The target is Mini-ribonuclease 3 from Tissierellia.

Target sequence: MITDEVYQMDVLNLAFLGDAVYELLVREMISTKNTRVNELHKEAIHFVSANSQCADLDVIWEDLDEREQTIVKRARNKRLHAPKHTKPQVYTLATGFEALFGALYLSGEKERIAGLFEKIKENKYGNNR

Starting binder sequence: NDEEKEKLKEFYAAFAEIVLILIIETAYLMNNDDDLSEEEREEAEFYFEEKVDKFEYFLEKIKELQ

Computed backbone of the complex, before any changes:
């Protein structure tokens, strides 16, 4: 698709795709651990949770350009039904986070995706400070 | 066009298969892991329901491209 058309797509449609994109990134990150598959799956579920995605959005927010930030802001304007124990604002931001990755994927921005995810990974594994 | 449609169908089919595996693994985790905390169980239940919705979405997209 042409990039301008991608950024005009429905946020929920972008988030459905972005969910799969982000799941792959997370599983790639954790797949190198020498542990049991059930523990990897539980860890993957945790890292893709709405709470984790909302925190990761905060990590990358200042790196996003105006178009990218607009995808997330459009998600905040949608009425979404959050899970029982997830605050609606957190769920809305996580949906926007996924929509961002869906948009980047459809736009062919693989290097942009990798760069943003590298920053998320660096935050998760810390630094020497 | 037809070549782009075929590639997109293959993409959706691959993701639908992956999502189905995730659904099954999540059901197994919820039913067979005694060590799940309440928070972990809630995350798994939401994950399961969300993946079922995604699976249905991918199947509908494949159907639309046929």
């Amino acid at each position: 698709m042409i990039t301008d058309e991608v950024y005009q797509m429905d946020v929920l449609n972008l988030a459905f795709l972005g969910d799969a994109v982000y799941e792959l990134l997370v599983r790639e990150m954790i797949s190198t651990k020498n542990t049991r598959v059930n523990e990897l799956h539980k860890e993957a579920i945790h890292f893709v949770s709405a709470n984790s995605q909302c925190a990761d959005l905060d990590v990358i927010w200042e790196d996003l350009d105006e178009r990218e930030q607009t995808i997330v802001k459009r998600a905040r304007n949608k009425r979404l039904h959050a899970p029982k124990h997830t605050k609606p604002q957190v769920y809305t931001l996580a949906t926007g986070f996924e929509a961002l990755f869906g948009a980047l994927y459809l736009s062919g921005e693989k290097e942009r995706i990798a760069g943003l995810f590298e920053k998320i990974k660096e935050n998760k594994y810390g630094n020497n400070r | 066009n037809d070549e782009e449609k075929e590639k997109l169908k293959e993409f959706y089919a691959a993701f639908a298969e992956i999502v189905l595996i995730l659904i099954i693994e999540t059901a197994y985790l919820m039913n067979n892991d005694d060590d799940l905390s309440e928070e972990e169980r809630e995350e798994a239940e939401f994950y399961f329901e969300e993946k079922v919705d995604k699976f249905e979405y991918f199947l509908e997209k494949i159907k639309e491209l046929q």

Every structure and binding outcome described here is a computational prediction, not a measurement.

## Trial 1: F46E

The model says F46E leaves the interface about as strong as in the starting design, which remains the current lead. Binder Phe46, in helix 2, rests against target Pro83 and Tyr91. Glutamate keeps Pro83, loses Tyr91, reaches His85 and hydrogen-bonds to Thr86. Polar contact with this target loop seems a fair exchange for aromatic packing.

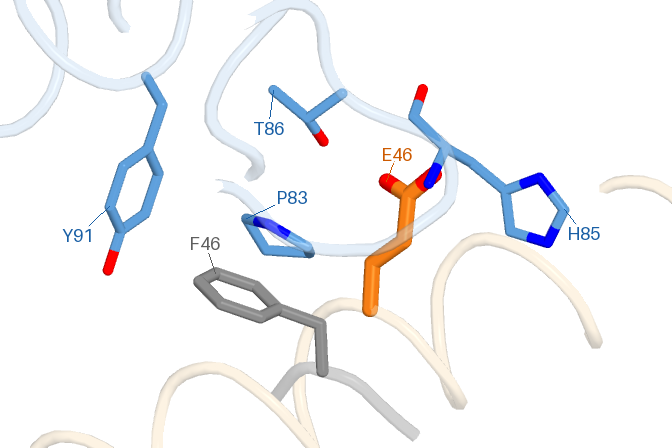
F46E beside target Pro83, His85, Thr86 and Tyr91, with the old side chain gray, the new one orange and target residues blue. In every panel, a dashed line is a polar contact in that particular model; the description keeps to bonds found in a majority of the models.

## Trial 2: E43K

The E43K variant is predicted to perform worse against the target than the current lead. Binder Glu43 lies against target Ser49, while the lysine variant cannot be placed reliably. The charge reversal may be unwelcome on a stretch of target that includes Lys42 and His46.

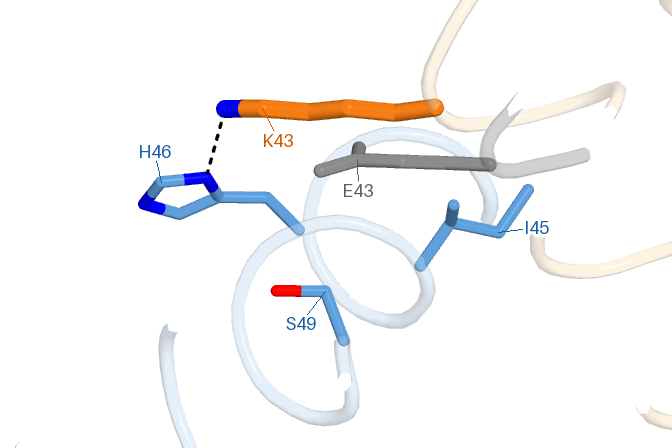
E43K with target Ile45, His46 and Ser49.

## Trial 3: L29F, E42M, E43D, A44P

The variant with L29F, E42M, E43D and A44P behaves in the model as a severely compromised binder. No dependable pose emerges. In the lead, binder Leu29 meets target Lys42, binder Glu42 hydrogen-bonds to target His85, and binder Glu43 touches target Ser49. Proline at 44 could also disrupt helix 2, but no single change can be blamed.

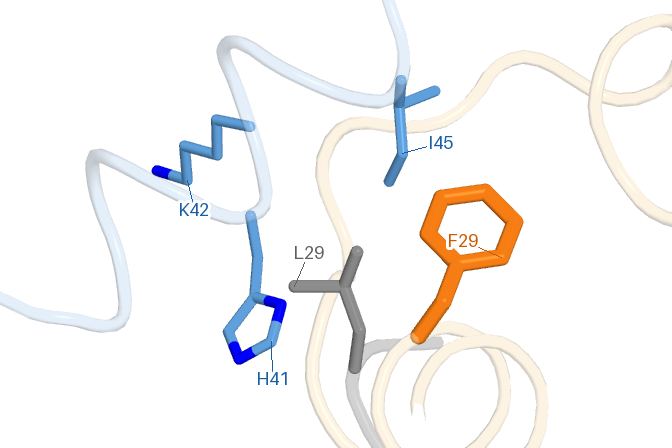
L29F with target His41, Lys42 and Ile45.

## Trial 4: F58M

With F58M, affinity will probably stay put. Binder Phe58 only grazes target Phe16, and the flexible methionine settles against it more fully. That extra contact brings no clear benefit, so the lead keeps phenylalanine.

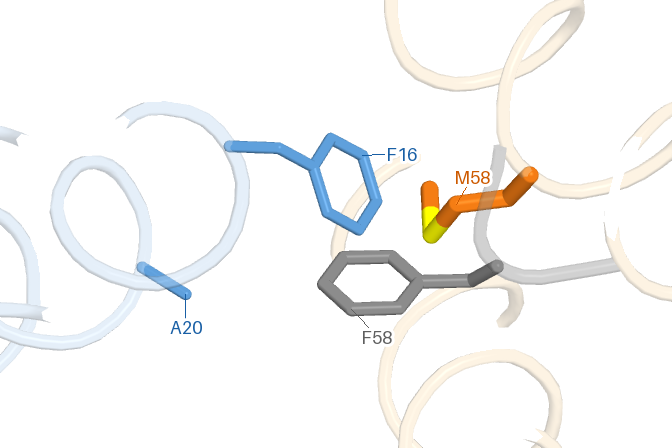
F58M with target Phe16 and Ala20.

## Trial 5: F15M, V19A, F46E, Y57M

For F15M, V19A, F46E and Y57M together, the predicted affinity reads flat. Binder Met15 loses the contact phenylalanine has with target Ala20, and position 19 makes no lasting contact either way. Binder Glu46 hydrogen-bonds to the side chain and backbone of target Thr86, while binder Met57 takes over the tyrosine's contact with target Phe16. Gains and losses may cancel, and none of the changes is kept.

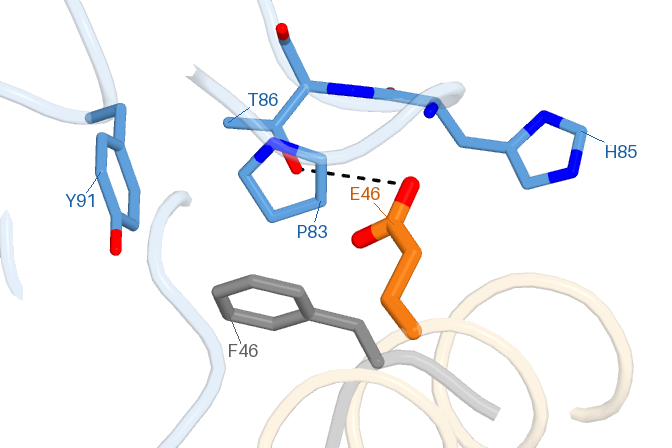
F46E with target Pro83, His85, Thr86 and Tyr91.

## Trial 6: E50T

Under E50T, the modelled interaction is essentially undisturbed. Binder Glu50 sits near two like charges, target Asp19 and Glu98. Threonine removes that repulsion but forms no stable contact of its own. Relieving the mismatch alone appears insufficient, and the lead is unchanged.

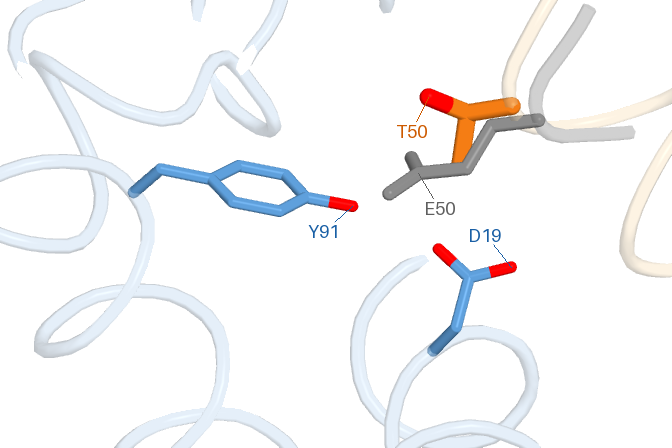
E50T with target Asp19 and Tyr91.

## Trial 7: F15V, L29I, E43R, Y47V

The model says F15V, L29I, E43R and Y47V together greatly weaken the interface. The complex has no trustworthy arrangement. Binder Tyr47 normally hydrogen-bonds to target Glu23 and Arg27 and nestles against His41, Ile45 and Val48, a reach that valine cannot match. That loss is a plausible cause, though Arg43 also repeats the charge reversal of trial 2, and the β-branched replacements suit helices poorly.

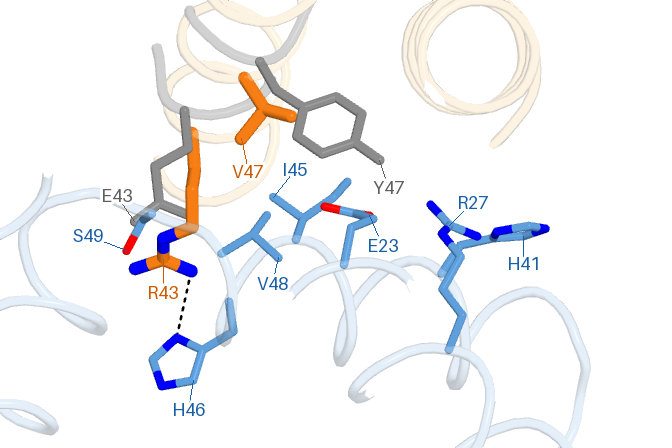
Y47V and E43R with target Glu23, Arg27, His41, Ile45, His46, Val48 and Ser49.

## Trial 8: F46L

The F46L variant is predicted to perform on par with the current lead. Leucine gives up the phenylalanine's contacts with target Pro83 and Tyr91 and leans on His85 instead. As in trial 1, the position does not seem to need an aromatic ring. The change is not kept.

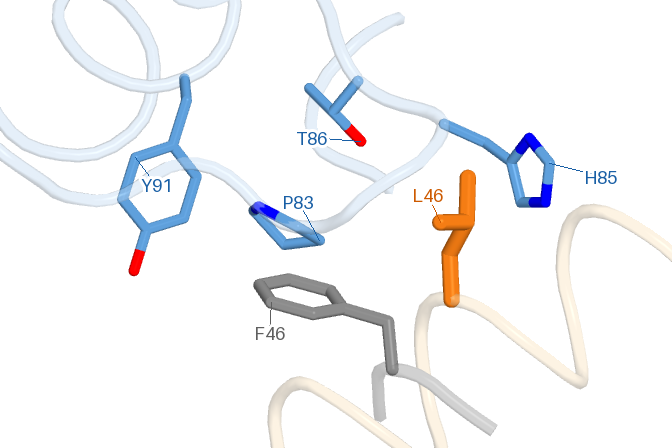
F46L with target Pro83, His85, Thr86 and Tyr91.

## Trial 9: L29A

Variant L29A behaves computationally as a compromised binder. Binder Leu29, in helix 1, lies against target Lys42, whose long aliphatic stem can partner a hydrophobic side chain. With alanine the binding pose becomes uncertain, which suggests that a methyl group is too small to fill this spot.

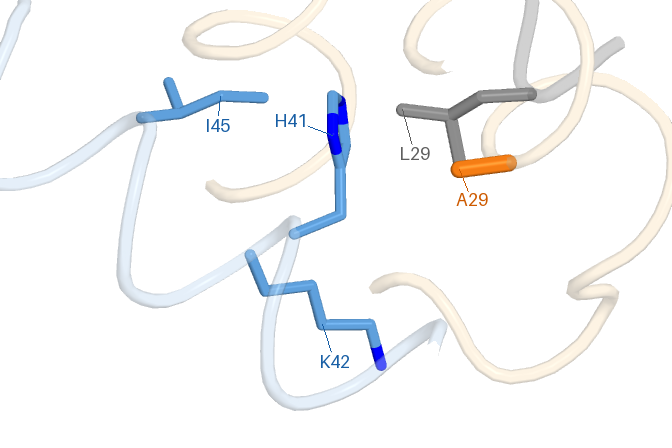
L29A with target His41, Lys42 and Ile45.

## Trial 10: F11L, E42L, K51S, K54M

With F11L, E42L, K51S and K54M, affinity will probably fall sharply. The model finds no convincing complex. Serine cannot reproduce binder Lys51's salt bridges to target Asp19 and Glu23, and Met54 removes a second positive charge near Asp19. Binder Leu42 also cannot hydrogen-bond to target His85. Lost charge pairing is a reasonable suspect, but it is not isolated here.

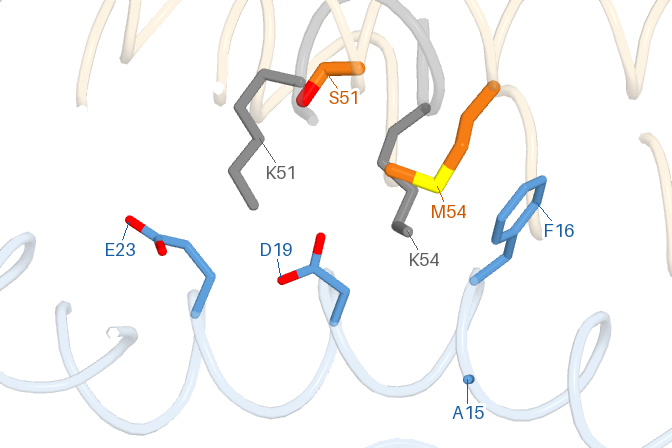
K54M and K51S with target Ala15, Phe16, Asp19 and Glu23.

## Trial 11: K51E

For K51E, the predicted affinity reads down. Binder Lys51 bridges target Asp19 and Glu23, and glutamate would put a third carboxylate beside that pair. The variant has no reliable pose, but turning attraction into repulsion is the likely explanation and fits trial 10.

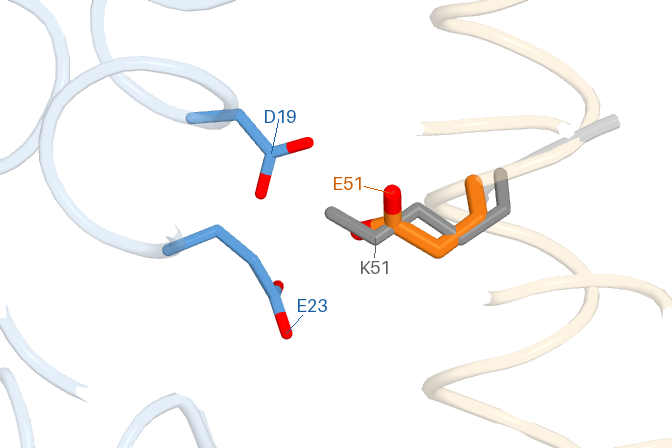
K51E, laid onto the earlier design's pose, with target Asp19 and Glu23.

## Trial 12: F11L, L22F, F46Y, K54R

Under F11L, L22F, F46Y and K54R, the modelled interaction holds about steady. Binder Leu11 keeps the contact with target Leu17, and binder Phe22 touches target Arg27 as well as Glu23. Binder Tyr46 hydrogen-bonds to the backbone of target His85, while binder Arg54 trades contact with target Asp19 for a salt bridge to Glu98. The new contacts yield no clear net gain, and the starting design still leads.

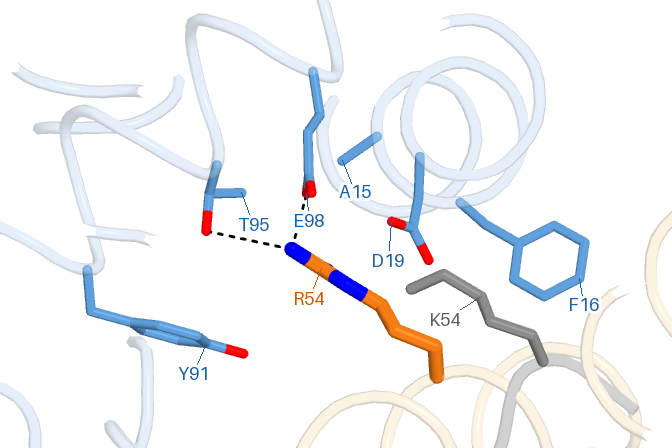
K54R with target Ala15, Phe16, Asp19, Tyr91, Thr95 and Glu98.

## Trial 13: F15R, E40T, E43D, Y57F

The model says F15R, E40T, E43D and Y57F together weaken the interface severely. No clear binding mode remains. Arginine brings a charge to where binder Phe15 covers the nonpolar target Ala20, which may be costly. Asp43 shortens the side chain that meets target Ser49, as in trial 3. Their effects cannot be separated from the other two changes.

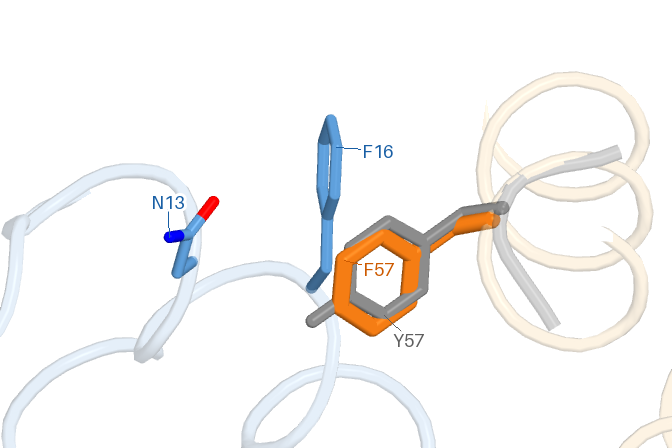
Y57F, laid onto the earlier design's pose, with target Asn13 and Phe16.

## Trial 14: F15M, E25M, F46E, K54A

The variant with F15M, E25M, F46E and K54A is predicted to perform better than the current lead, and replaces it. Binder Met15 only brushes target Ala20, and binder Met25 keeps glutamate's contact with target His41 without the charge. Binder Ala54 gives up the lysine's contacts with target Phe16 and Asp19. At the target loop, binder Glu46 touches Pro83 and hydrogen-bonds to Thr86, and binder Glu45 gains a hydrogen bond to His85.

F15M and F46E bring no gain in trial 5, so E25M, K54A or the combination may be responsible. All four carry forward.

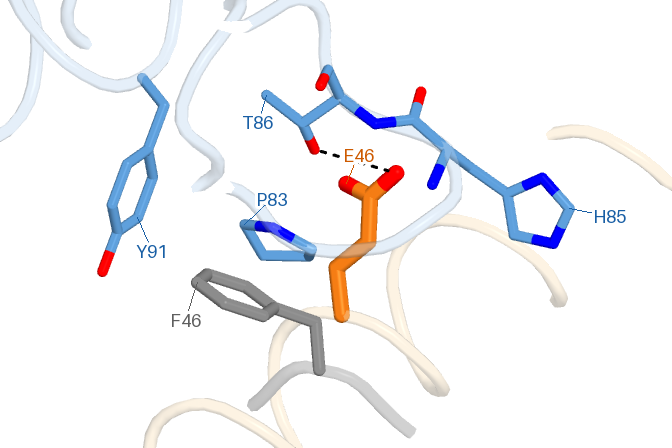
F46E with target Pro83, His85, Thr86 and Tyr91.

## Trial 15: E50R

Variant E50R behaves in the model as an improved binder and becomes the current lead. Where binder Glu50 faces like charges, arginine forms a salt bridge with target Glu98. It also hydrogen-bonds to target Gln53 and the Val48 backbone, and lies against Tyr91. Since threonine makes no difference in the starting design, the gain probably comes from these new interactions more than from removing the acid.

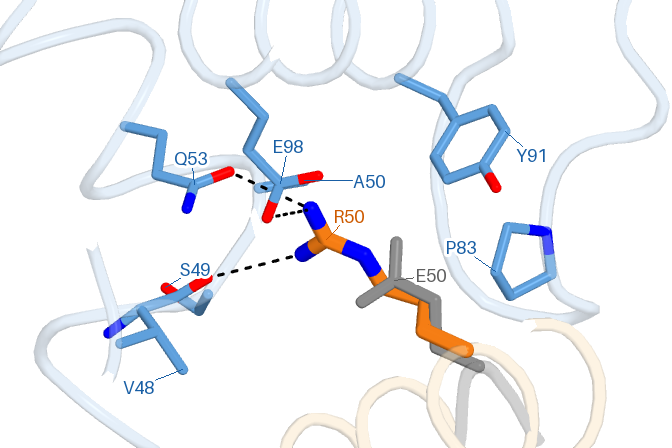
E50R with target Val48, Ser49, Ala50, Gln53, Pro83, Tyr91 and Glu98.

## Trial 16: M25W

With M25W, affinity will probably remain about the same. Binder Met25 touches target His41. Tryptophan keeps that contact, extends to Val37 and hydrogen-bonds to Asn38. There is apparently room for a large ring but no clear reward for it, so methionine stays.

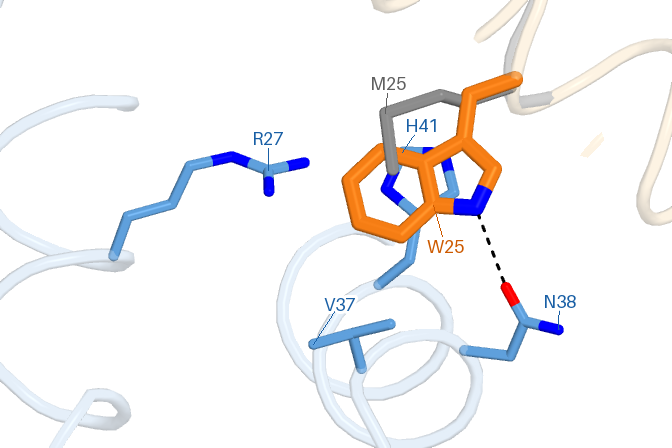
M25W with target Arg27, Val37, Asn38 and His41.

## Trial 17: F58S

For F58S, the predicted affinity reads up, and the variant becomes the current lead. Both phenylalanine and serine only skim target Phe16, so direct contacts do not explain the gain. Binder Tyr12 and Met15, however, now reach that residue. A small side chain may let helix 1 settle closer, which the bulkier methionine of trial 4 might not allow.

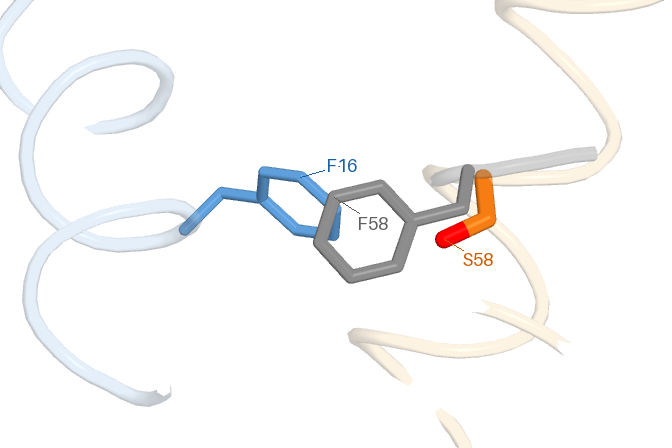
F58S with target Phe16.

## Trial 18: Y57M

Under Y57M, the modelled interaction is largely undisturbed. In the current lead, binder Tyr57 touches target Asn13 and Phe16 and hydrogen-bonds to Asn13. Methionine keeps both contacts without the hydrogen bond, so covering this patch seems to matter more than the hydroxyl. The lead keeps tyrosine.

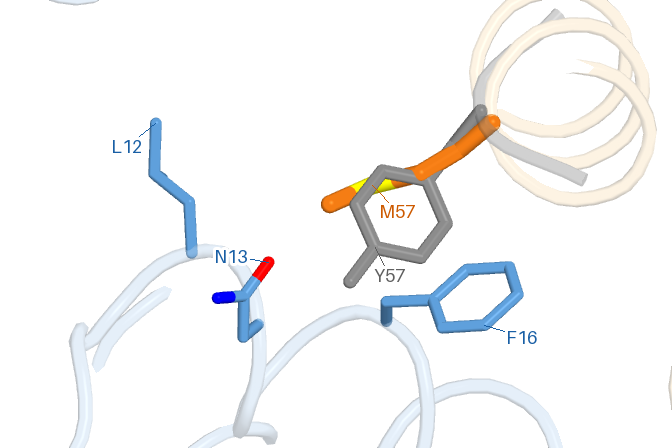
Y57M with target Leu12, Asn13 and Phe16.

## Trial 19: E6Q

The model says E6Q leaves the interface intact. Neither glutamate nor glutamine at this early position in binder helix 1 makes lasting contact with the target, which probably explains why the charge matters little. The change is not kept.

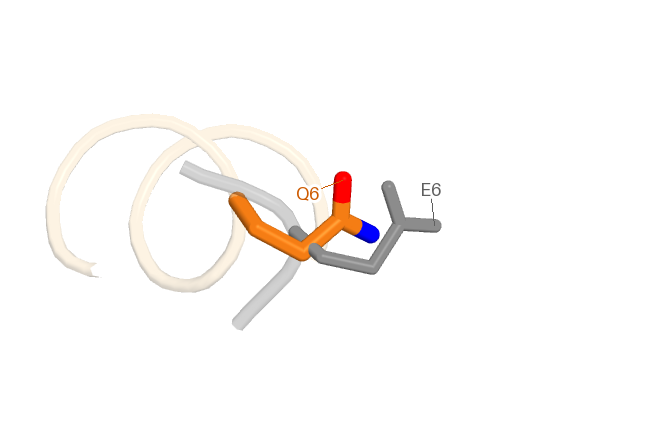
E6Q, with no target residue close enough to be drawn.

## What the target wants

The best design is the lead from trial 17, carrying F15M, E25M, F46E, E50R, K54A and F58S. It is predicted to bind far better than the starting design, with a confidently modelled interface.

Final binder sequence: NDEEKEKLKEFYAAMAEIVLILIIMTAYLMNNDDDLSEEEREEAEEYFERKVDAFEYSLEKIKELQ

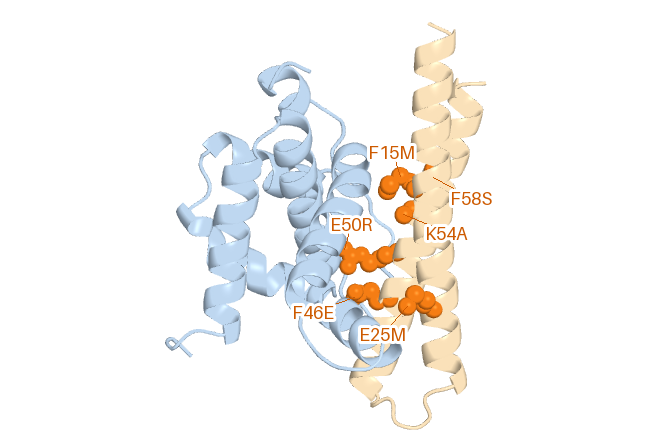
The whole final complex, with the target pale blue, the binder pale orange and side chains that differ from the start as orange spheres.

The predictions favor long, positively charged side chains facing the target's acidic residues: binder Lys51 against Asp19 and Glu23, and binder Arg50 against Glu98. Between these positions and the turn joining the helices, binder Tyr47 joins a hydrogen bond to target Glu23 with packing against His41, Ile45 and Val48, though it is never changed alone. Binder position 29 favors a leucine-sized hydrophobe against target Lys42. Position 43 favors glutamate, which in the final model hydrogen-bonds to target His46.

Around target Phe16, the predictions favor cover from binder Tyr12, Met15, Ala54 and either tyrosine or methionine at 57, with a small residue at 58. Binder position 25 accepts methionine or tryptophan beside target His41. Position 46 tolerates acidic, aliphatic and aromatic side chains beside the target's loop from Pro83 to Thr86.

The predictions argue against an acid at binder position 51, lysine at 43 and alanine at 29. Proline in helix 2, arginine at 15 and valine at 47 are also suspect, though each appears only alongside other changes.